The target is a CBS domain-containing protein from Rhodospirillales, possibly just one domain of it. Its binding site is a hydrophobic patch formed by helices, strands and a loop, bordered by charged residues and the N-terminal tail.

Target sequence: MVRSAVAISTVVDTATLGEALAKMVKHHMQQLLIIKADGTFVGEVSTFTLAKLLLPKNLERPQTAQEAEEESAIDVDDRITPYLGRKVGDFAEHDLPIMRPDSPLGEALQLLAAGKLRLPVVDPQTNKLIGVISALTVLRRYQF

Starting 64-residue minibinder: SLLGISIAEFMFEEALAQIRYLREKRRRGELTPEEEEELRDLEAAARDLRAILRRQRRRRRRRR

Predicted complex (target, then binder):
Amino acid sequence: MVRSAVAISTVVDTATLGEALAKMVKHHMQQLLIIKADGTFVGEVSTFTLAKLLLPKNLERPQTAQEAEEESAIDVDDRITPYLGRKVGDFAEHDLPIMRPDSPLGEALQLLAAGKLRLPVVDPQTNKLIGVISALTVLRRYQF
Amino acid sequence: SLLGISIAEFMFEEALAQIRYLREKRRRGELTPEEEEELRDLEAAARDLRAILRRQRRRRRRRR
Repeated sequence: MVRSAVAISTVVDTATLGEALAKMVKHHMQQLLIIKADGTFVGEVSTFTLAKLLLPKNLERPQTAQEAEEESAIDVDDRITPYLGRKVGDFAEHDLPIMRPDSPLGEALQLLAAGKLRLPVVDPQTNKLIGVISALTVLRRYQF
Repeated sequence: SLLGISIAEFMFEEALAQIRYLREKRRRGELTPEEEEELRDLEAAARDLRAILRRQRRRRRRRR
């Protein structure tokens, strides 16, 4: 369970962004945790990462009517294709709660109740990802 | 109380419960190849978690 959940929930930082997005689609996930090959925790990538890449540049700054006309001819696929071959580690986000193994479980539950989806558990001595806490992990304890 | 246990303790107990369930299925000859892999992973994770819990106990003793 713990290792299997880690394998499904993670991607290695040297994998491509395209591979990470495909994994999220295949497993119906909104985020992946990024690790190094040795298991060291790096960060996360999410559907918000995808949304930022799909956003047309004309929505980021004011444009003239001619510039807007030219931008409207650009396919959304053309905006994301240049990034699909890049390493997913380059898109790692680091502003997320990280749980320690010795933290009280109640702290994790408070974060989940506040709307966090998945909480990485990282060993502070090795910096390795050792597990993931989610509402489903807790619900499994009560045998639903 | 459940809120007072550490995350490592929670994860360890969850792994042991799953290990017991899968070992019972294995005893009945009902384990799938996928479940055999899951059982191996859980047993390895339980060993790792036991080591982490032992480090936690040593730190608690040093603070007392």

All structures and binding effects described here come from computation, not measurement.

At the start, the binder's first helix sets Ile7, Phe10 and Met11 against the patch around target Leu105, Val121 and Ile133. Its leading loop lies along target Leu105, and its second helix reaches target Arg3 and Asp123. Each variant mutates the parent, meaning the best binder so far, and only an improvement replaces that parent.

Is there a predicted binding penalty from E13D+L42M? Binder Glu13 forms a salt bridge with target Arg141, and binder Leu42 grazes target Val2.

Result: Essentially none, and no bonus either. Asp13 keeps the salt bridge, suggesting that a shorter acid can serve here. Met42 makes no lasting contact, but there was little to lose.

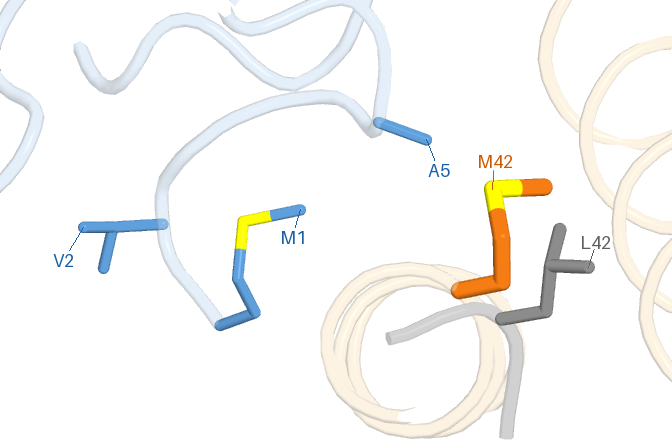
L42M near target Met1, Val2 and Ala5, with the old side chain gray, the new one orange and target residues blue. Dashes in these pictures mark polar contacts in a single prediction; a bond that most other predictions lack is treated as absent in the text.

What happens to binding if L2A+E14L+L49A is introduced? Binder Leu2 rests against target Leu105 and Tyr142. Binder Glu14 skims target Arg140 and Arg141, as binder Leu49 does target Ile130.

Result: Predicted binding decreases. Leu14 settles against target Thr137 and both arginines, but Ala2 hardly reaches target Leu105 and Ala49 loses touch. Binder Ile7 and Met11 also shed contacts, so trimming the leucines may loosen the hydrophobic interface.

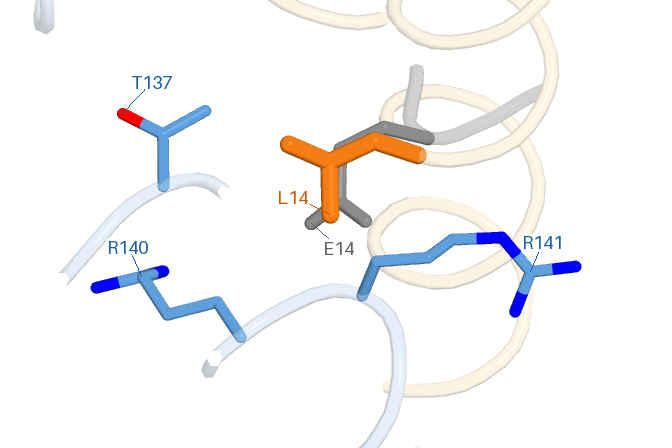
E14L beside target Thr137, Arg140 and Arg141.

Which word fits the binding of A8V+E14R+L49S, stronger or weaker? Binder Ala8 touches target Pro101 and shares a backbone hydrogen bond with it, while binder Glu14 and Leu49 make only glancing contacts.

Result: Weaker, by prediction. Val8 keeps alanine's contacts, but binder Ile7 no longer nestles against target Pro101, and Ser49 has no steady partner. Valine may crowd its neighbor, and Arg14 brings positive charge toward target Arg140 and Arg141.

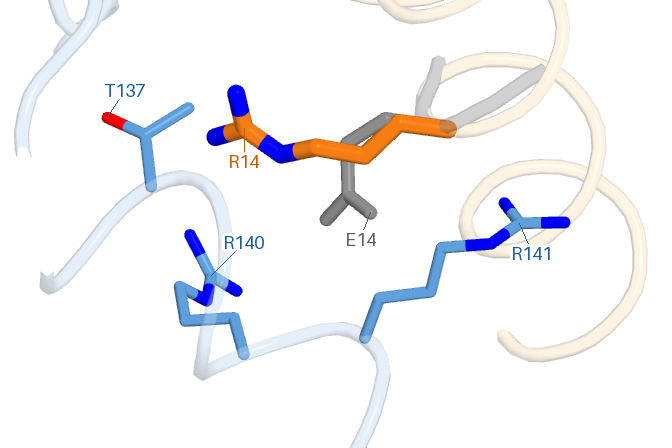
E14R beside target Thr137, Arg140 and Arg141.

How does predicted affinity change with S6F+E13W+R59V? Binder Ser6 lies against target Asp102, binder Glu13 pairs with target Arg141, and binder Arg59 brushes target Gln125.

Result: Predicted affinity falls sharply. No reliable bound structure emerges, so the new contacts are unknown. Losing the salt bridge while adding bulky rings at polar positions is a plausible cause.

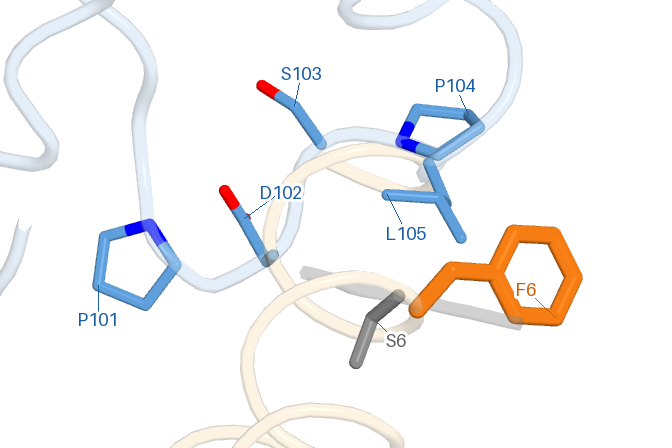
S6F, with the variant laid onto the parent's pose, near target Pro101, Asp102 and Ser103.

How should I7G+A8I rank against the parent? Binder Ile7 sits among target Met99, Leu105, Val121 and Ile133, with backbone hydrogen bonds to target Pro101 and Ser103. Binder Ala8 also meets that proline.

Result: Far below it in predicted binding, with no dependable placement on the target. Glycine presumably leaves the hydrophobic pocket empty and destabilizes the helix, while isoleucine may be too bulky at position 8.

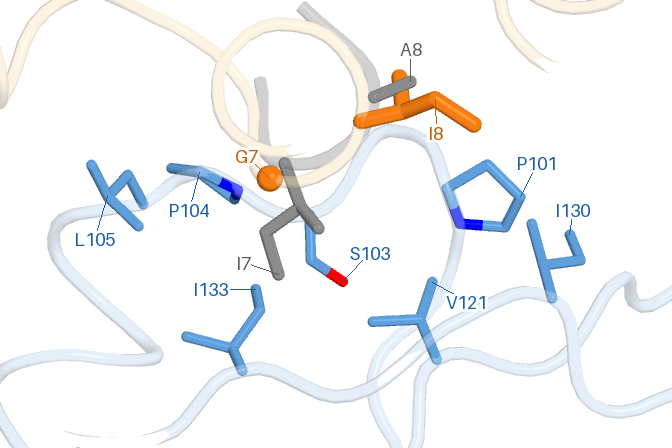
I7G+A8I among target Pro101, Leu105, Val121 and Ile133.

Does M11R+E14A carry a binding penalty? Binder Met11 covers target Val121, Ile130 and Ile133, while binder Glu14 only just reaches the target's arginines.

Result: Yes, a large predicted penalty, and the complex is too uncertain to interpret. The likeliest explanation is the cost of pressing a charged arginine onto a hydrophobic surface, though the mutations are not tested separately.

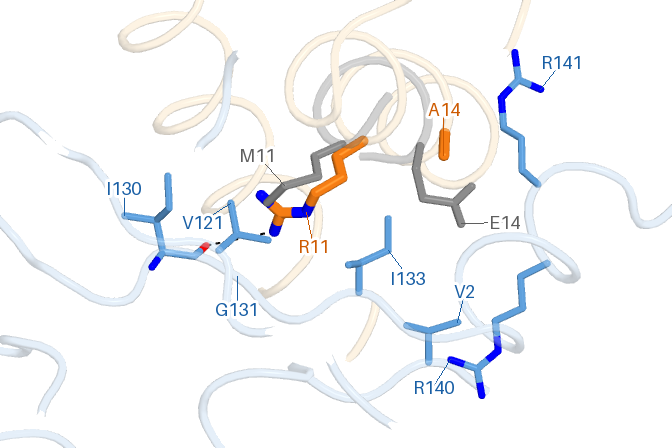
M11R+E14A near target Val121, Ile130, Ile133, Arg140 and Arg141.

Suppose L3W+I7L+Q18D goes in: what happens to binding? Binder Leu3 touches target Leu109, binder Ile7 fills the pocket, and binder Gln18 has no regular partner.

Result: Predicted binding increases, and this variant becomes the parent. Trp3 spreads across target Pro104, Gly106, Glu107 and Gln110. Leu7 keeps the backbone bonds and reaches target Ala108, while Asp18 forms a salt bridge with target Arg140. Binder Leu2 also gains backbone hydrogen bonds to target Leu105 and Gly106. A better seated loop, the pocket fit and the charge pair could all contribute.

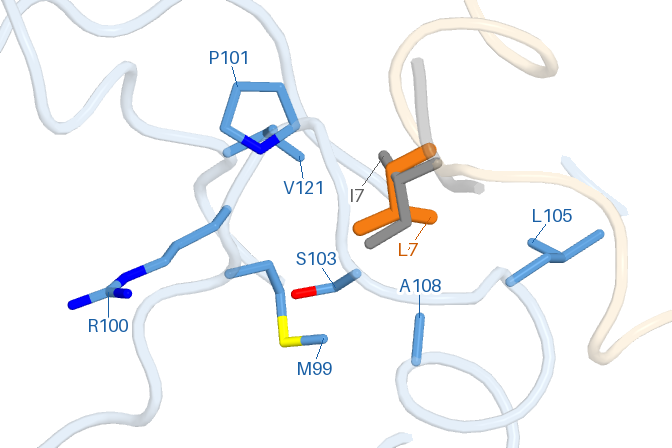
I7L among target Met99, Ser103, Leu105 and Ala108.

Is binding stronger or weaker with L7Q+A8S+E34G? Binder Leu7 occupies the pocket, binder Ala8 adjoins target Pro101, and binder Glu34 grazes target Arg3.

Result: Weaker, as modelled. Gln7 and Ser8 add hydrogen bonds to the target backbone at Pro104 and Pro101, respectively, but Gln7 lacks leucine's contacts with target Ala108 and Ile133. Gly34 makes no steady contact. The new bonds probably cannot repay the cost of burying a polar amide.

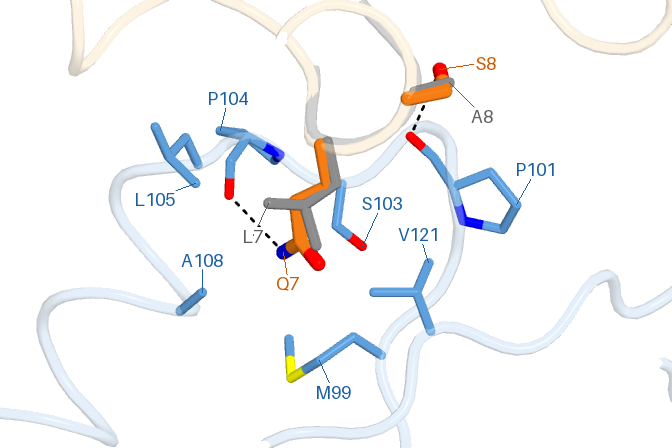
L7Q+A8S near target Met99, Pro101, Pro104 and Leu105.

What does E37G+E38D+R59G do to predicted affinity? Binder Glu38 leans on target Arg3, while binder Glu37 and Arg59 have no stable contacts in this parent.

Result: Predicted affinity holds about steady, and the parent stays. Asp38 just brushes target Ser4, and neither glycine engages the target. These positions appear peripheral in this design.

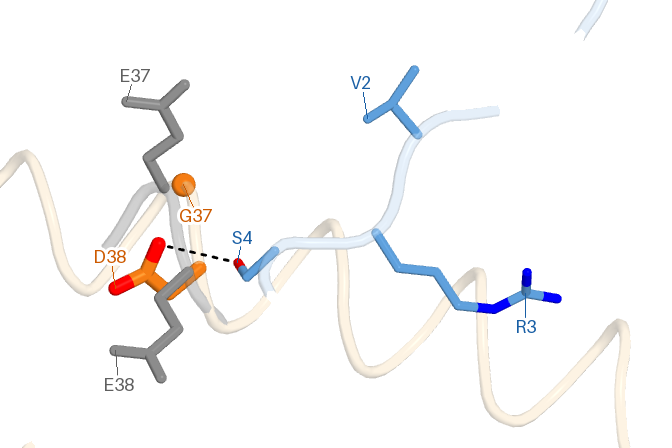
E37G+E38D near target Val2, Arg3 and Ser4.

Where should W3Y+L7S+A8L rank relative to the parent? Binder Trp3 covers the surface around target Gly106, binder Leu7 holds the pocket, and binder Ala8 meets target Pro101.

Result: Far below it, by prediction, with no trustworthy bound arrangement. As with I7G+A8I, position 7 shrinks while position 8 grows, which may both vacate the pocket and crowd its rim.

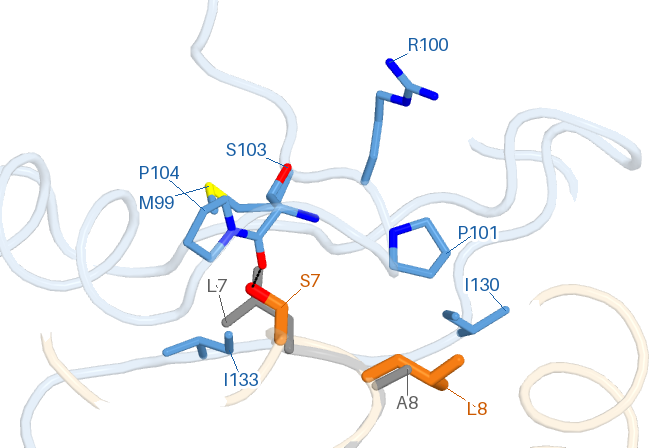
L7S+A8L near target Met99, Pro101, Ser103 and Ile133.

Any binding penalty from W3P+L7I+M11L? Binder Trp3 and Leu7 flank the target's Ser103 to Gly106 stretch, and binder Met11 touches target Val121, Ile130, Gly131 and Ile133.

Result: None of note is predicted, nor any bonus. Pro3 makes a backbone hydrogen bond with target Gly106 and touches target Leu109, while binder Leu2 loses its backbone bonds. Ile7 fills the pocket, and Leu11 meets target Val121 and Gly131. Keeping these positions hydrophobic seems to preserve the fit.

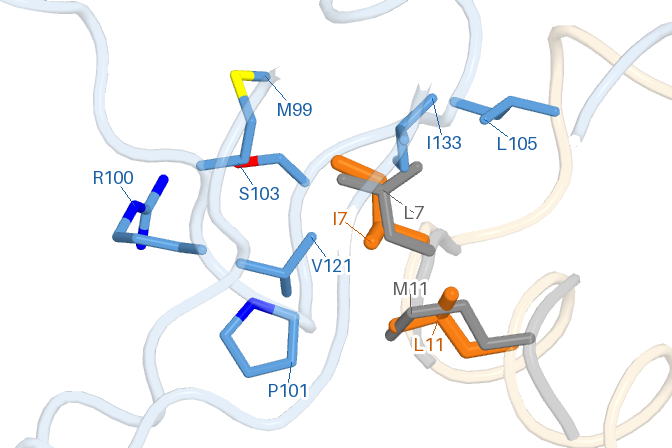
L7I+M11L among target Met99, Leu105, Val121 and Ile133.

What happens to binding on introducing F10Y+E14V+D18F? Binder Phe10 nestles among target Leu105, Ile133, Thr137, Val138 and Arg141. Binder Glu14 touches that arginine, and binder Asp18 pairs with target Arg140.

Result: Computed binding decreases. Tyr10 hydrogen-bonds to the backbone of target Thr137 but loses target Ile133 and Val138. Val14 disengages, and Phe18 trades the salt bridge for contact with target Val2. These losses, along with those of binder Leu2's backbone bonds, probably outweigh the gains.

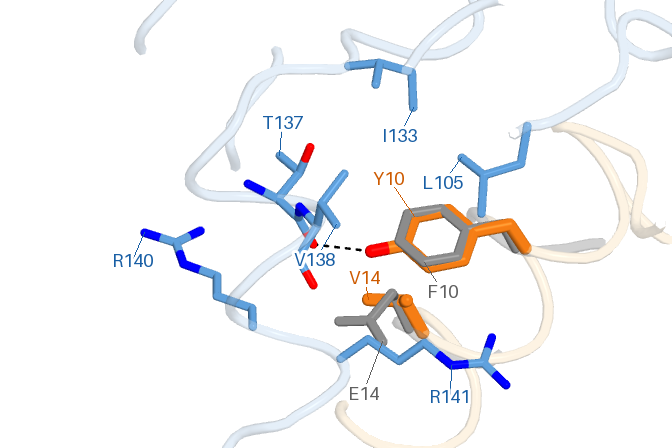
F10Y+E14V near target Leu105, Ile133, Thr137 and Arg141.

Stronger or weaker: which describes binding by L7M+E14D+R55Q? Binder Leu7 sits in the pocket and binder Glu14 against target Arg141. Binder Arg55 forms a salt bridge with target Asp123 and touches target Gln125.

Result: Weaker, in the prediction. Met7 contacts the pocket broadly and Asp14 pairs with target Arg140, but Gln55 retains only a faint touch on target Gln125. The missing bridge to target Asp123 is a reasonable suspect, though methionine's flexibility may also cost something.

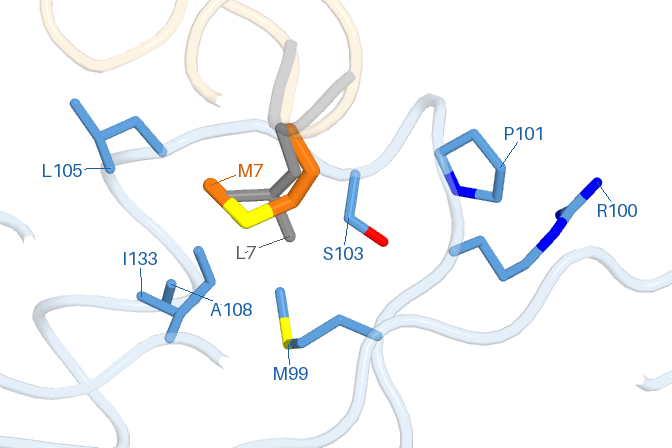
L7M among target Met99, Leu105, Ala108 and Ile133.

How does predicted affinity respond to M11L+E14Q+A45Q? Binder Met11 lies over the target strands carrying Val121 and Ile133, binder Glu14 touches target Arg141, and binder Ala45 has no steady contact.

Result: Predicted affinity rises, making this the new parent. Leu11 keeps most of methionine's contacts, while Gln14 and Gln45 hydrogen-bond to the target backbone at Thr137 and Ile130, respectively. The gain may come from adding polar bonds around an intact hydrophobic center, although no single mutation can be credited.

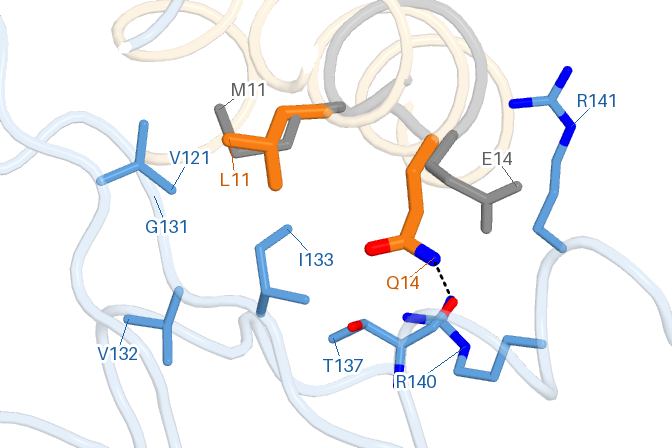
M11L+E14Q near target Val121, Gly131, Ile133 and Thr137.

How should A8E+F10R+R59F be ranked against this parent? Binder Ala8 adjoins target Pro101, binder Phe10 covers the hydrophobic patch, and binder Arg59 now pairs with target Asp102.

Result: Below it in predicted binding. Glu8 keeps alanine's contacts, but Phe59 loses the salt bridge. Arg10 bonds to the backbone of target Thr137 while binder Gln14 ceases to, and it gives up target Ile133 and Val138. Poorer hydrophobic coverage and repulsion from nearby target Arg141 likely contribute.

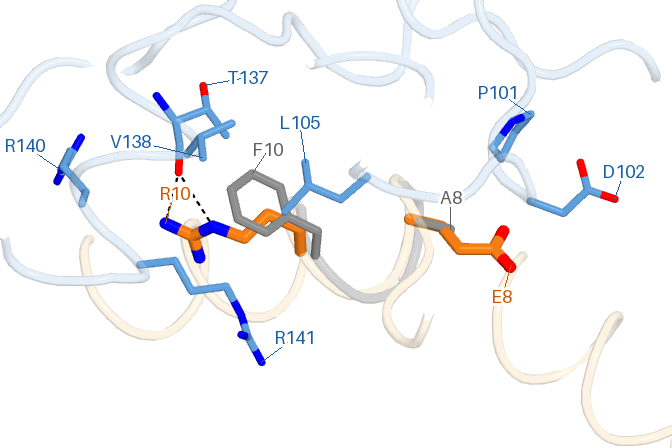
A8E+F10R near target Pro101, Leu105, Thr137 and Arg141.

Is there any binding penalty from E38A+R59E? Binder Glu38 touches target Arg3 and Ser4, hydrogen-bonding to the serine's backbone, and binder Arg59 bridges to target Asp102.

Result: None; the prediction is a bonus, and this variant becomes the parent. Ala38 only skims the target's tail, Glu59 grazes target Gln125, and binder Glu34 gains contact with target Met1. With a hydrogen bond and a salt bridge gone, the contacts do not explain the improvement.

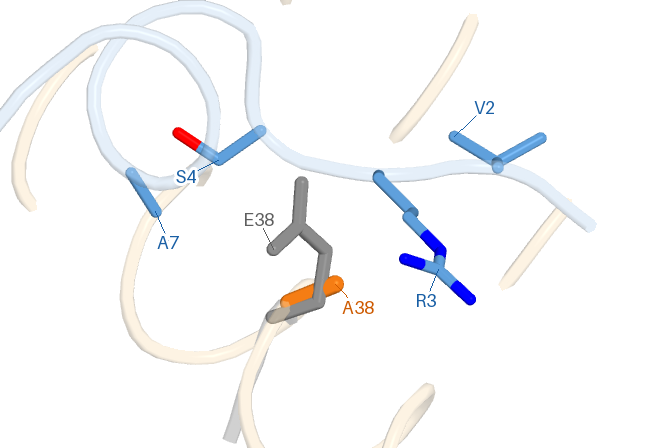
E38A near target Val2, Arg3 and Ser4.

If W3L+R60E is introduced, what happens to binding? Binder Trp3 lies across target Pro104, Gly106, Glu107 and Gln110, while binder Arg60 has no lasting partner.

Result: Predicted binding stays about the same, so the parent is kept. Leu3 covers less surface but takes over binder Leu2's backbone bonds to target Leu105 and Gly106, while Leu2 shifts to target Tyr142. The loop apparently compensates by rearranging.

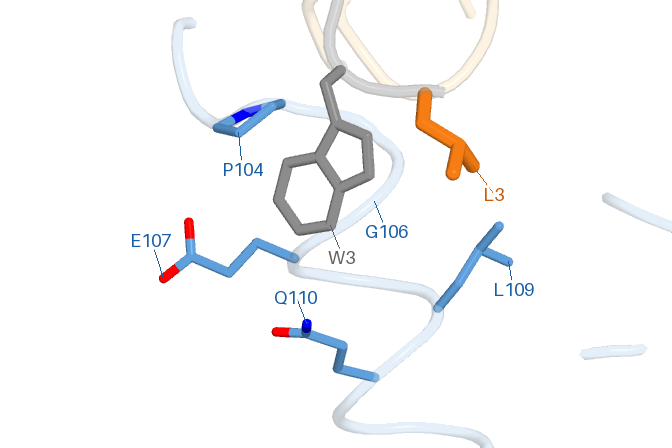
W3L beside target Pro104, Gly106, Glu107 and Gln110.

The best design overall carries L3W+I7L+M11L+E14Q+Q18D+E38A+A45Q+R59E. Its predicted binding is far better than that of the starting design, and its interface is modelled with confidence.

Final sequence: SLWGISLAEFLFEQALADIRYLREKRRRGELTPEEEEALRDLEAQARDLRAILRRQRRERRRRR

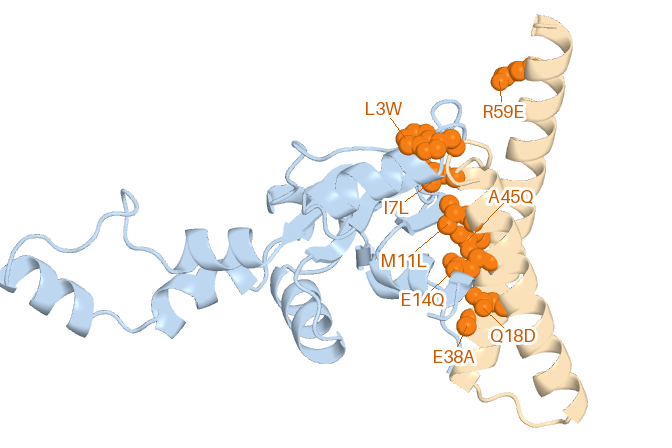
The whole final complex, with the target pale blue, the binder pale orange and side chains that differ from the start as orange spheres.

For this target, the predictions favor a hydrophobic center on the binder's first helix: leucine or isoleucine at position 7, phenylalanine at 10, and leucine or methionine at 11, with a small alanine at 8. Backbone hydrogen bonds hold this region and the preceding loop along target Pro101 to Gly106. The best design keeps leucine at binder position 2, while position 3 accommodates tryptophan, leucine or proline.

Around that center, the predictions favor matched polar partners: binder Gln14 and Gln45 for the target backbone, binder Asp18 for target Arg140, and binder Arg55 for target Asp123. Because mutations always come in groups, each preference is an inference. The changes to avoid are those seen in variants predicted to bind worse, chiefly tiny or polar residues at binder position 7, larger residues at 8, tyrosine at 10, arginine at 10 or 11, and bulky aromatics together at 6 and 13.